# Side-chain swaps in a minibinder for a Coccomyxa viridis extracellular protein

The target is an extracellular protein from Coccomyxa viridis, or possibly one domain of it.

Target sequence: MIFFVFATLALTSAVDARCHVDIAIGQAWEDPGTNTTHRALHLALRNFDEADVEVPYDVAMENDAWQDISDAWNFNETLFARGMAVGTVVAPWANLEAGGQNIVEVGCIVKTANVTDGDVVPKYVNVDGEDCDGNITYLSL

Starting binder sequence: MSEDYIELDEDAELEIVYEEGDIRIEVYKQSDGSYLAVIEDGDKVIEVLLAISKDGRITSAKIIYVNGKEISEDEKKEYSRLYFDALLEAVRQ

This is the structural model for those sequences.
Amino acid sequence: MIFFVFATLALTSAVDARCHVDIAIGQAWEDPGTNTTHRALHLALRNFDEADVEVPYDVAMENDAWQDISDAWNFNETLFARGMAVGTVVAPWANLEAGGQNIVEVGCIVKTANVTDGDVVPKYVNVDGEDCDGNITYLSL
Amino acid sequence: MSEDYIELDEDAELEIVYEEGDIRIEVYKQSDGSYLAVIEDGDKVIEVLLAISKDGRITSAKIIYVNGKEISEDEKKEYSRLYFDALLEAVRQ
Repeated sequence: MIFFVFATLALTSAVDARCHVDIAIGQAWEDPGTNTTHRALHLALRNFDEADVEVPYDVAMENDAWQDISDAWNFNETLFARGMAVGTVVAPWANLEAGGQNIVEVGCIVKTANVTDGDVVPKYVNVDGEDCDGNITYLSL
Repeated sequence: MSEDYIELDEDAELEIVYEEGDIRIEVYKQSDGSYLAVIEDGDKVIEVLLAISKDGRITSAKIIYVNGKEISEDEKKEYSRLYFDALLEAVRQ
């Protein structure tokens, strides 16, 4: 009921809305043959903009500690080199509906030399050419 | 230079030239705002369609042709491993 009183809060999140990402980090395991550590990286994407983001759309992310990514789900890796990863979401059910109406979950296995969370979490996530909001949240699984 | 003739716009502007060893990379901004990277390594010419943010980060990268021919998805992964580090350096310079 007070929503109209806070319409002046167009200063607030709905007008500033863009993609948001919640990040969760899975269990670590080691590959002694290559001296690398693997972690699952889970991304929950939301679109708070006024227009849908329709498939296909690109997800770009980066961490210079990443040696590789693999086993992506719900997006197709198109390129990876030394910490830069780009992939495309193509599934017809994976549109990001305007106003935060749904969540699309994507993810992959990240390979690093160390298991620190700072070596696993991307420094940014860009969806459809726009950086996701600074509300990247670190969640341990 | 017909072998790498992926329809550059007549108005395309060369924005980046980068050289590393035997690799030369030229990045053109096309009129629709997309970028085309032409990577030359000896007798290989790799063409990559890019989106680059205003702060200089690559946000989309798709290998289109090698020596004027479409290649398989497995070959695209191999070529990205060979050249994408140099491409990132070119864009970041």

All structures and binding effects here are computed predictions, not measurements.

## Arg57Gln

What happens when Arg57, on the binder's fifth strand, becomes glutamine?

Result: The swap is predicted to impair binding. Arginine rests against target Tyr124 and forms a salt bridge with target Asp131, while the variant has no reliable pose. Neutral, flexible glutamine may offer too little in exchange. The starting design remains the parent, the best design so far.

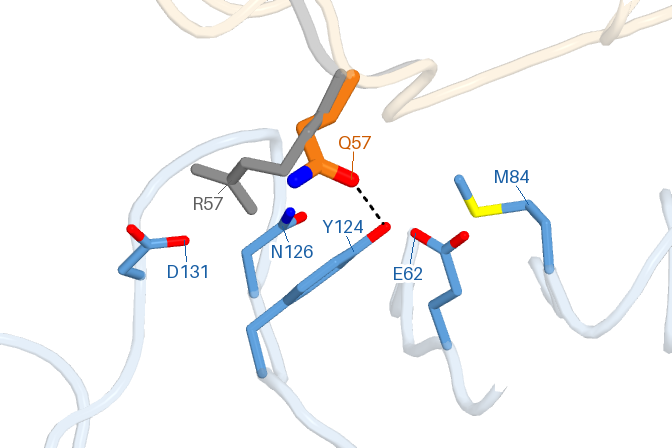
Arg57Gln near target Tyr124 and Asp131, with the old side chain gray, the new one orange and target residues blue. Only one of the repeated predictions is pictured each time, with dashes for its possible hydrogen bonds; the text counts only contacts that most of the models share.

## Phe84Arg

How does arginine compare with Phe84 on the binder's first helix?

Result: Predicted binding is about the same, so phenylalanine stays. Its ring lies against target Leu79. Arginine instead pairs with the target's Asp68, hydrogen-bonds to its Phe80 backbone and touches its Phe80 and Ala81. These gains may just offset the lost hydrophobic contact.

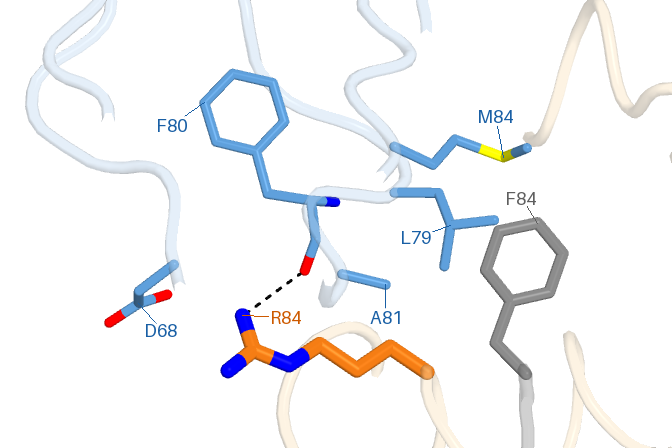
Phe84Arg with target Asp68, Leu79, Phe80 and Ala81.

## Ile58Arg

What does arginine do in place of the binder's strand residue Ile58?

Result: It is predicted to impair binding severely and is dropped. Isoleucine only grazes target Ala60 and Met84, yet the variant cannot be placed with confidence. A long, charged side chain probably suits these nonpolar neighbors poorly.

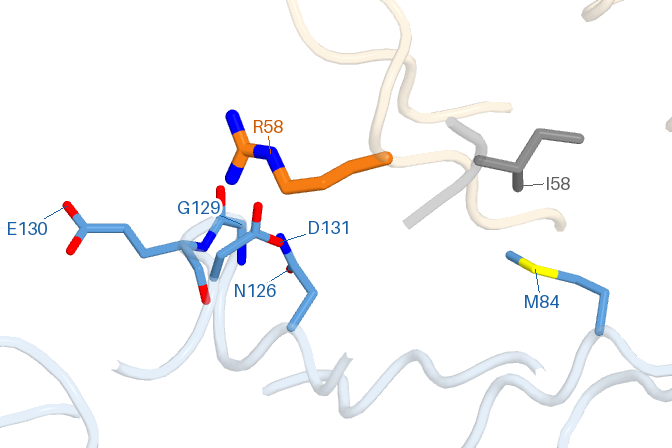
Ile58Arg, overlaid on the parent's pose, near target Met84, Asn126 and Asp131.

## Lys62Met

What follows from putting methionine at Lys62, further along the binder strand?

Result: This variant is predicted to impair binding, and the parent stands. Lysine forms a salt bridge with target Asp58. Methionine has similar reach but no charge, which may explain why the pose becomes uncertain.

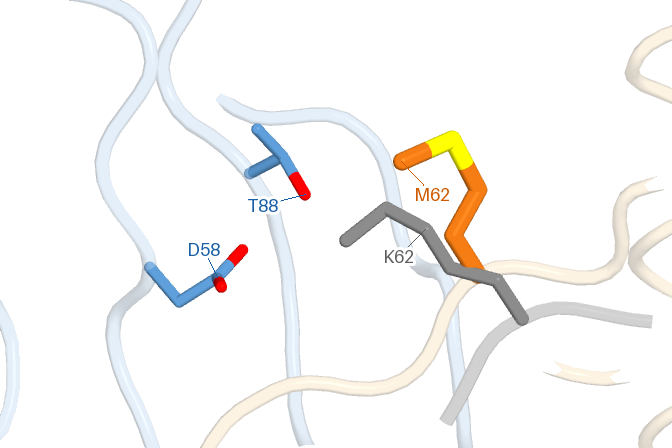
Lys62Met with target Asp58 and Thr88.

## Thr59Arg

How does the binder respond to arginine at strand residue Thr59?

Result: The swap is predicted to impair binding greatly and is discarded. Threonine sits against target Asn126, whereas arginine yields no dependable pose. The site may need threonine's compact, branched shape.

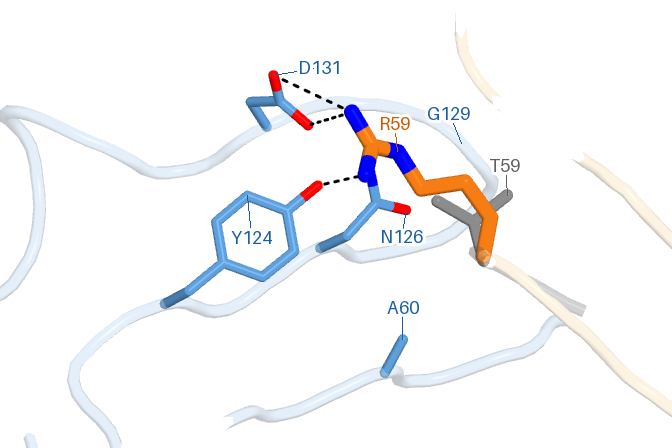
Thr59Arg near target Ala60, Tyr124 and Asn126.

## Arg57His

What does histidine do at binder position 57?

Result: It is predicted to improve binding greatly, and this variant becomes the parent. Histidine gives up the salt bridge to target Asp131, keeps contact with target Tyr124, and both touches and hydrogen-bonds to target Glu62. A compact polar ring seems to fit here better than arginine or glutamine.

The binder's helix may also contribute. Its Asp85 gains a hydrogen bond to the target's Arg82 backbone and its Arg92 a salt bridge to target Asp64, although its Leu88 loses contact with target Ala81.

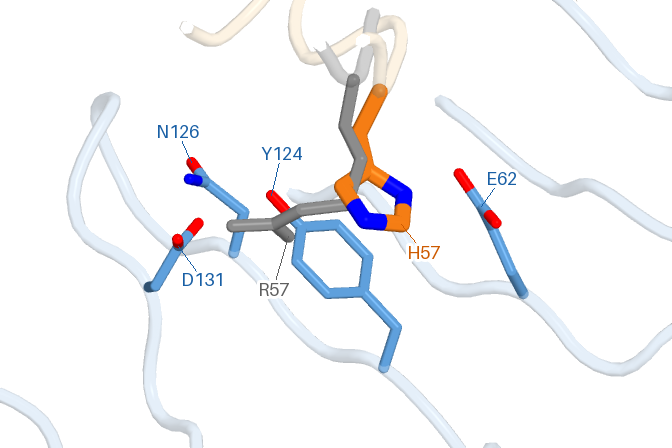
Arg57His with target Glu62, Tyr124 and Asp131.

## Ser80Met

What is the effect of methionine at Ser80 on the binder helix?

Result: Methionine is predicted to impair binding sharply, so the His57 parent is retained. Serine just brushes target Thr78, and the variant finds no convincing pose. There may be little room for a longer side chain.

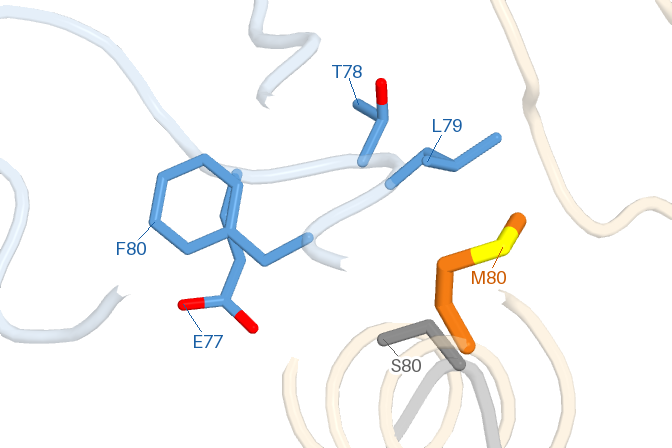
Ser80Met, overlaid on the parent's pose, near target Glu77, Thr78 and Leu79.

## Asp85Gly

How does the binder fare with glycine at helix residue Asp85?

Result: The swap is predicted to impair binding heavily and is not kept. Aspartate contacts target Ala81 and hydrogen-bonds to the target's Arg82 backbone, while glycine hardly reaches Ala81. The missing bond probably matters, and glycine may also loosen the helix.

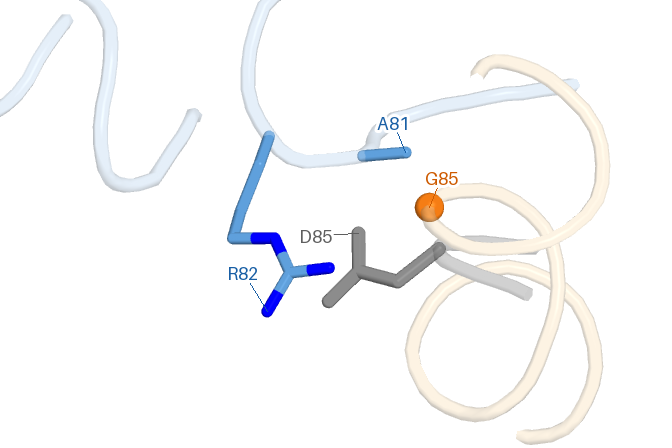
Asp85Gly with target Ala81 and Arg82.

## Lys62Glu

What does reversing the charge at binder position 62 do?

Result: Glutamate is predicted to impair binding, so lysine stays. In this parent, lysine only skims target Asp58 and Thr88, and glutamate makes no lasting contact. Repulsion from Asp58 is plausible, and the methionine variant also suggests that positive charge helps.

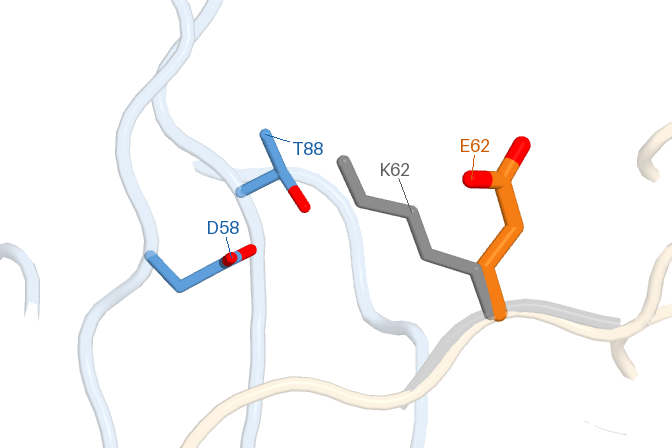
Lys62Glu with target Asp58 and Thr88.

## Lys77Ser

How does serine compare with Lys77 on the binder helix?

Result: This swap is predicted to impair binding and is set aside. Lysine lies against target Glu77, which serine scarcely touches. Both length and positive charge may count beside this acidic residue.

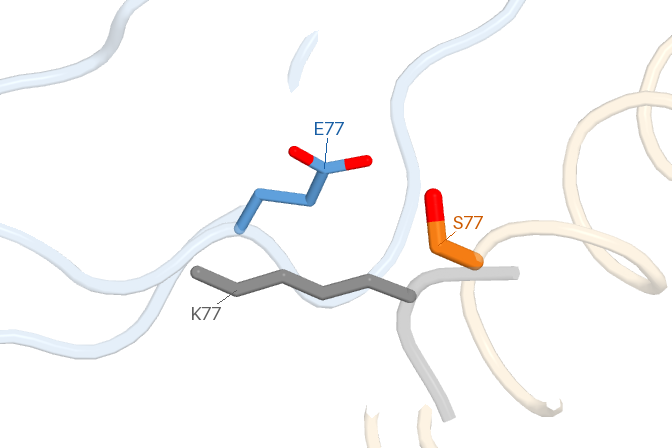
Lys77Ser with target Glu77.

## Lys77Asn

What about asparagine at the same binder position?

Result: Asparagine is also predicted to impair binding, leaving the parent unchanged. It reduces lysine's contact with target Glu77 to a light touch. As with serine, polarity apparently cannot replace reach or charge.

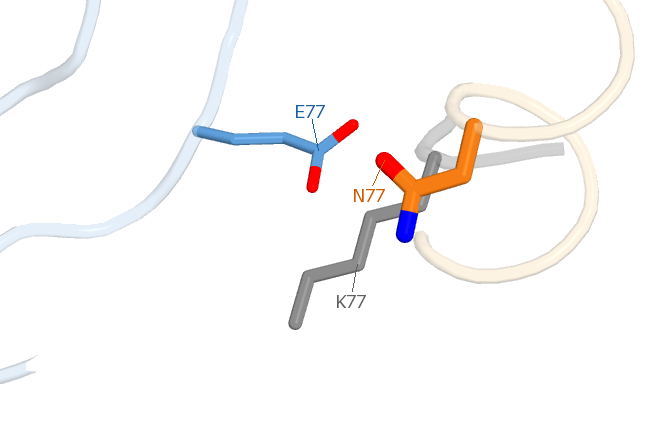
Lys77Asn with target Glu77.

## Lys62Arg

What happens when binder Lys62 becomes arginine?

Result: The swap is predicted to leave binding essentially unchanged and is not adopted. Arginine turns lysine's faint contacts into a salt bridge with target Asp58 and a hydrogen bond to target Thr88. These bring no clear advantage, so positive charge may matter more than the exact contacts.

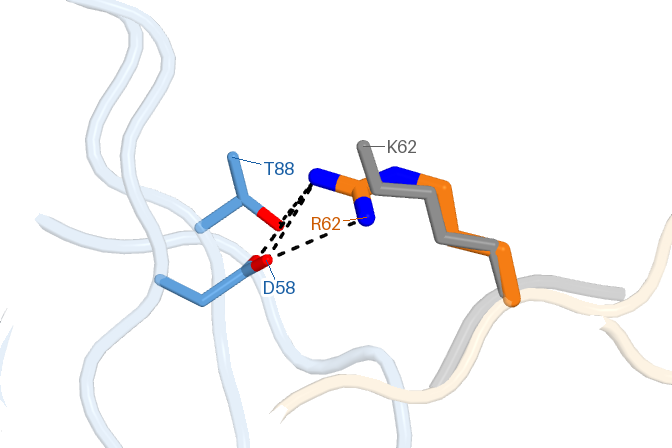
Lys62Arg with target Asp58 and Thr88.

## Ser60Arg

How does arginine perform at the binder's strand residue Ser60?

Result: It is predicted to impair binding markedly and is rejected. Serine touches and hydrogen-bonds to target Asp58. Arginine keeps the contact and forms a salt bridge, so the contacts alone do not explain the loss. Its bulk may be the problem.

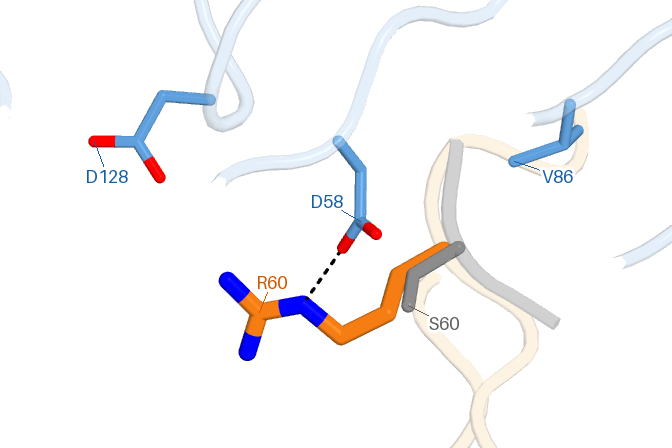
Ser60Arg near target Asp58, Val86 and Asp128.

## Thr59Ala

What does alanine do in place of binder Thr59?

Result: The variant is predicted to impair binding strongly, so threonine stays. Firm contact with target Asn126 gives way to glancing ones with it and its neighbors. Binder His57 switches from target Glu62 to Asp131, and binder Ile58 leaves target Leu79. Binder Ser53 and Lys62 gain contacts with target Asp131 and Thr78, respectively. With both a larger and a smaller replacement faring poorly, threonine's shape may be what seats the strand.

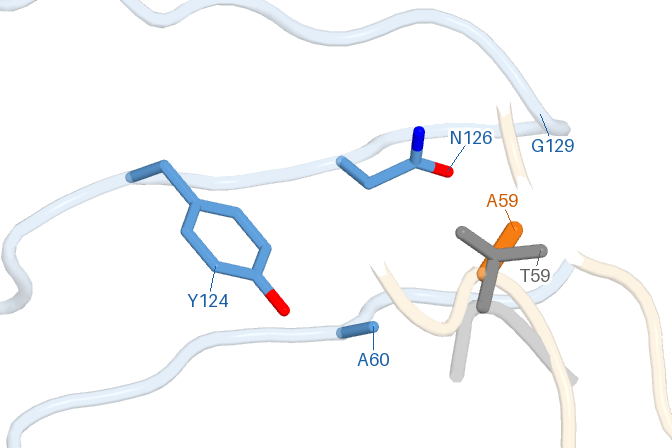
Thr59Ala near target Ala60, Tyr124 and Asn126.

## Ser60Lys

How does lysine compare with binder Ser60?

Result: Lysine is predicted to impair binding severely and is dropped. It still touches target Asp58 but loses serine's hydrogen bond. Together with the arginine variant, this suggests that a small hydroxyl suits the spot better than a long, positive side chain.

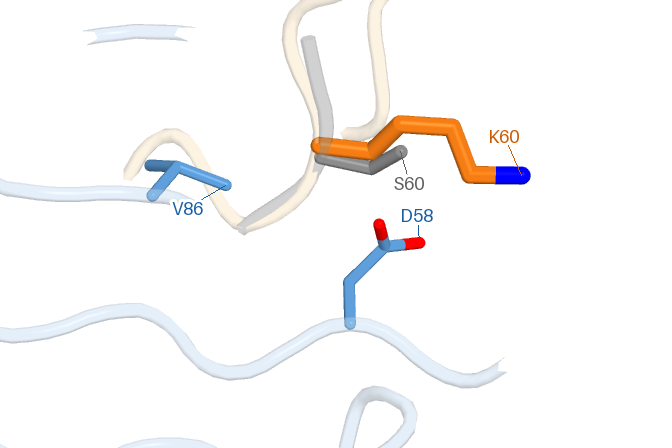
Ser60Lys with target Asp58 and Val86.

## Leu88Val

What is the effect of valine at Leu88 on the binder helix?

Result: The swap is predicted to improve binding, and the variant becomes the parent. Leucine rests on target Met84, while valine contacts both Met84 and target Leu79. The shorter hydrophobic side chain may let the helix settle more snugly on this patch.

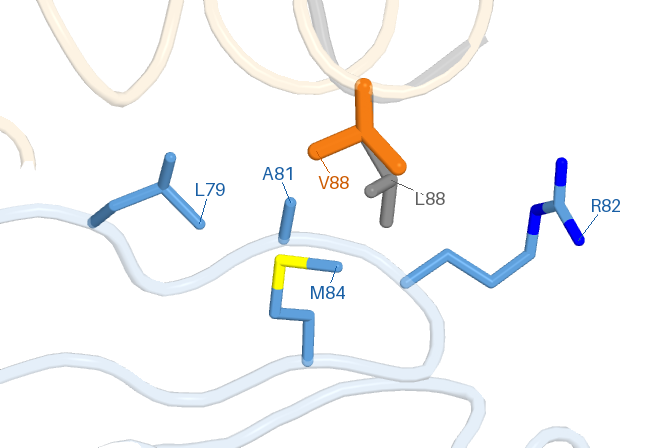
Leu88Val with target Leu79, Ala81 and Met84.

## The resulting design

The best design is Arg57His+Leu88Val. It has a confidently modelled interface, and the pair of swaps is predicted to improve binding greatly over the start.

Final binder sequence: MSEDYIELDEDAELEIVYEEGDIRIEVYKQSDGSYLAVIEDGDKVIEVLLAISKDGHITSAKIIYVNGKEISEDEKKEYSRLYFDALVEAVRQ

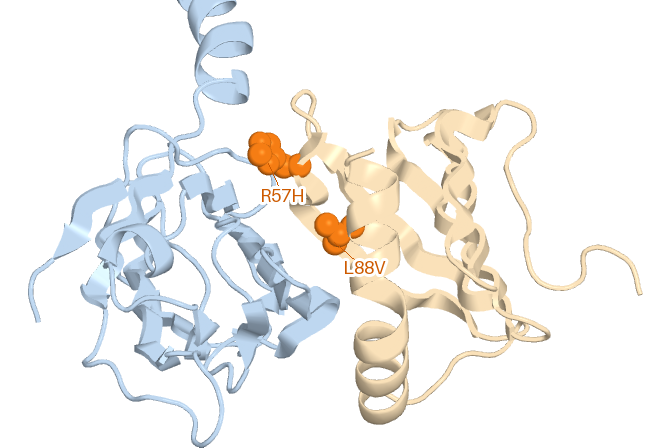
The final complex, with the target pale blue, the binder pale orange and the Arg57His+Leu88Val side chains as orange spheres.

## What this target wants

The predictions favor a strand and a helix that together cover the target's hydrophobic Leu79 and Met84, with polar contacts around them.

On the binder strand, they favor His57 against target Glu62 and Tyr124, nonpolar Ile58 on the hydrophobic patch, Thr59 against target Asn126, and small Ser60 bonded to target Asp58. Position 62 does best with lysine or arginine, also near target Asp58. Binder Ala61, never varied, touches target Leu79 and makes a backbone hydrogen bond with target Thr78.

On the binder helix, they favor Lys77 beside target Glu77, a small residue at 80, Asp85 bonded to the target's Arg82 backbone, and compact, hydrophobic Val88. Position 84 accepts phenylalanine or arginine. Two untested binder residues add salt bridges, Arg81 to target Asp68 and Arg92 to target Glu62 and Asp64.

The predictions disfavor glutamine at binder position 57, long side chains at 58, 59, 60 and 80, trimming 59, 77 or 85, and losing the positive charge at 62. Although the target site is rich in acidic residues, an extra salt bridge is no guarantee of better predicted binding.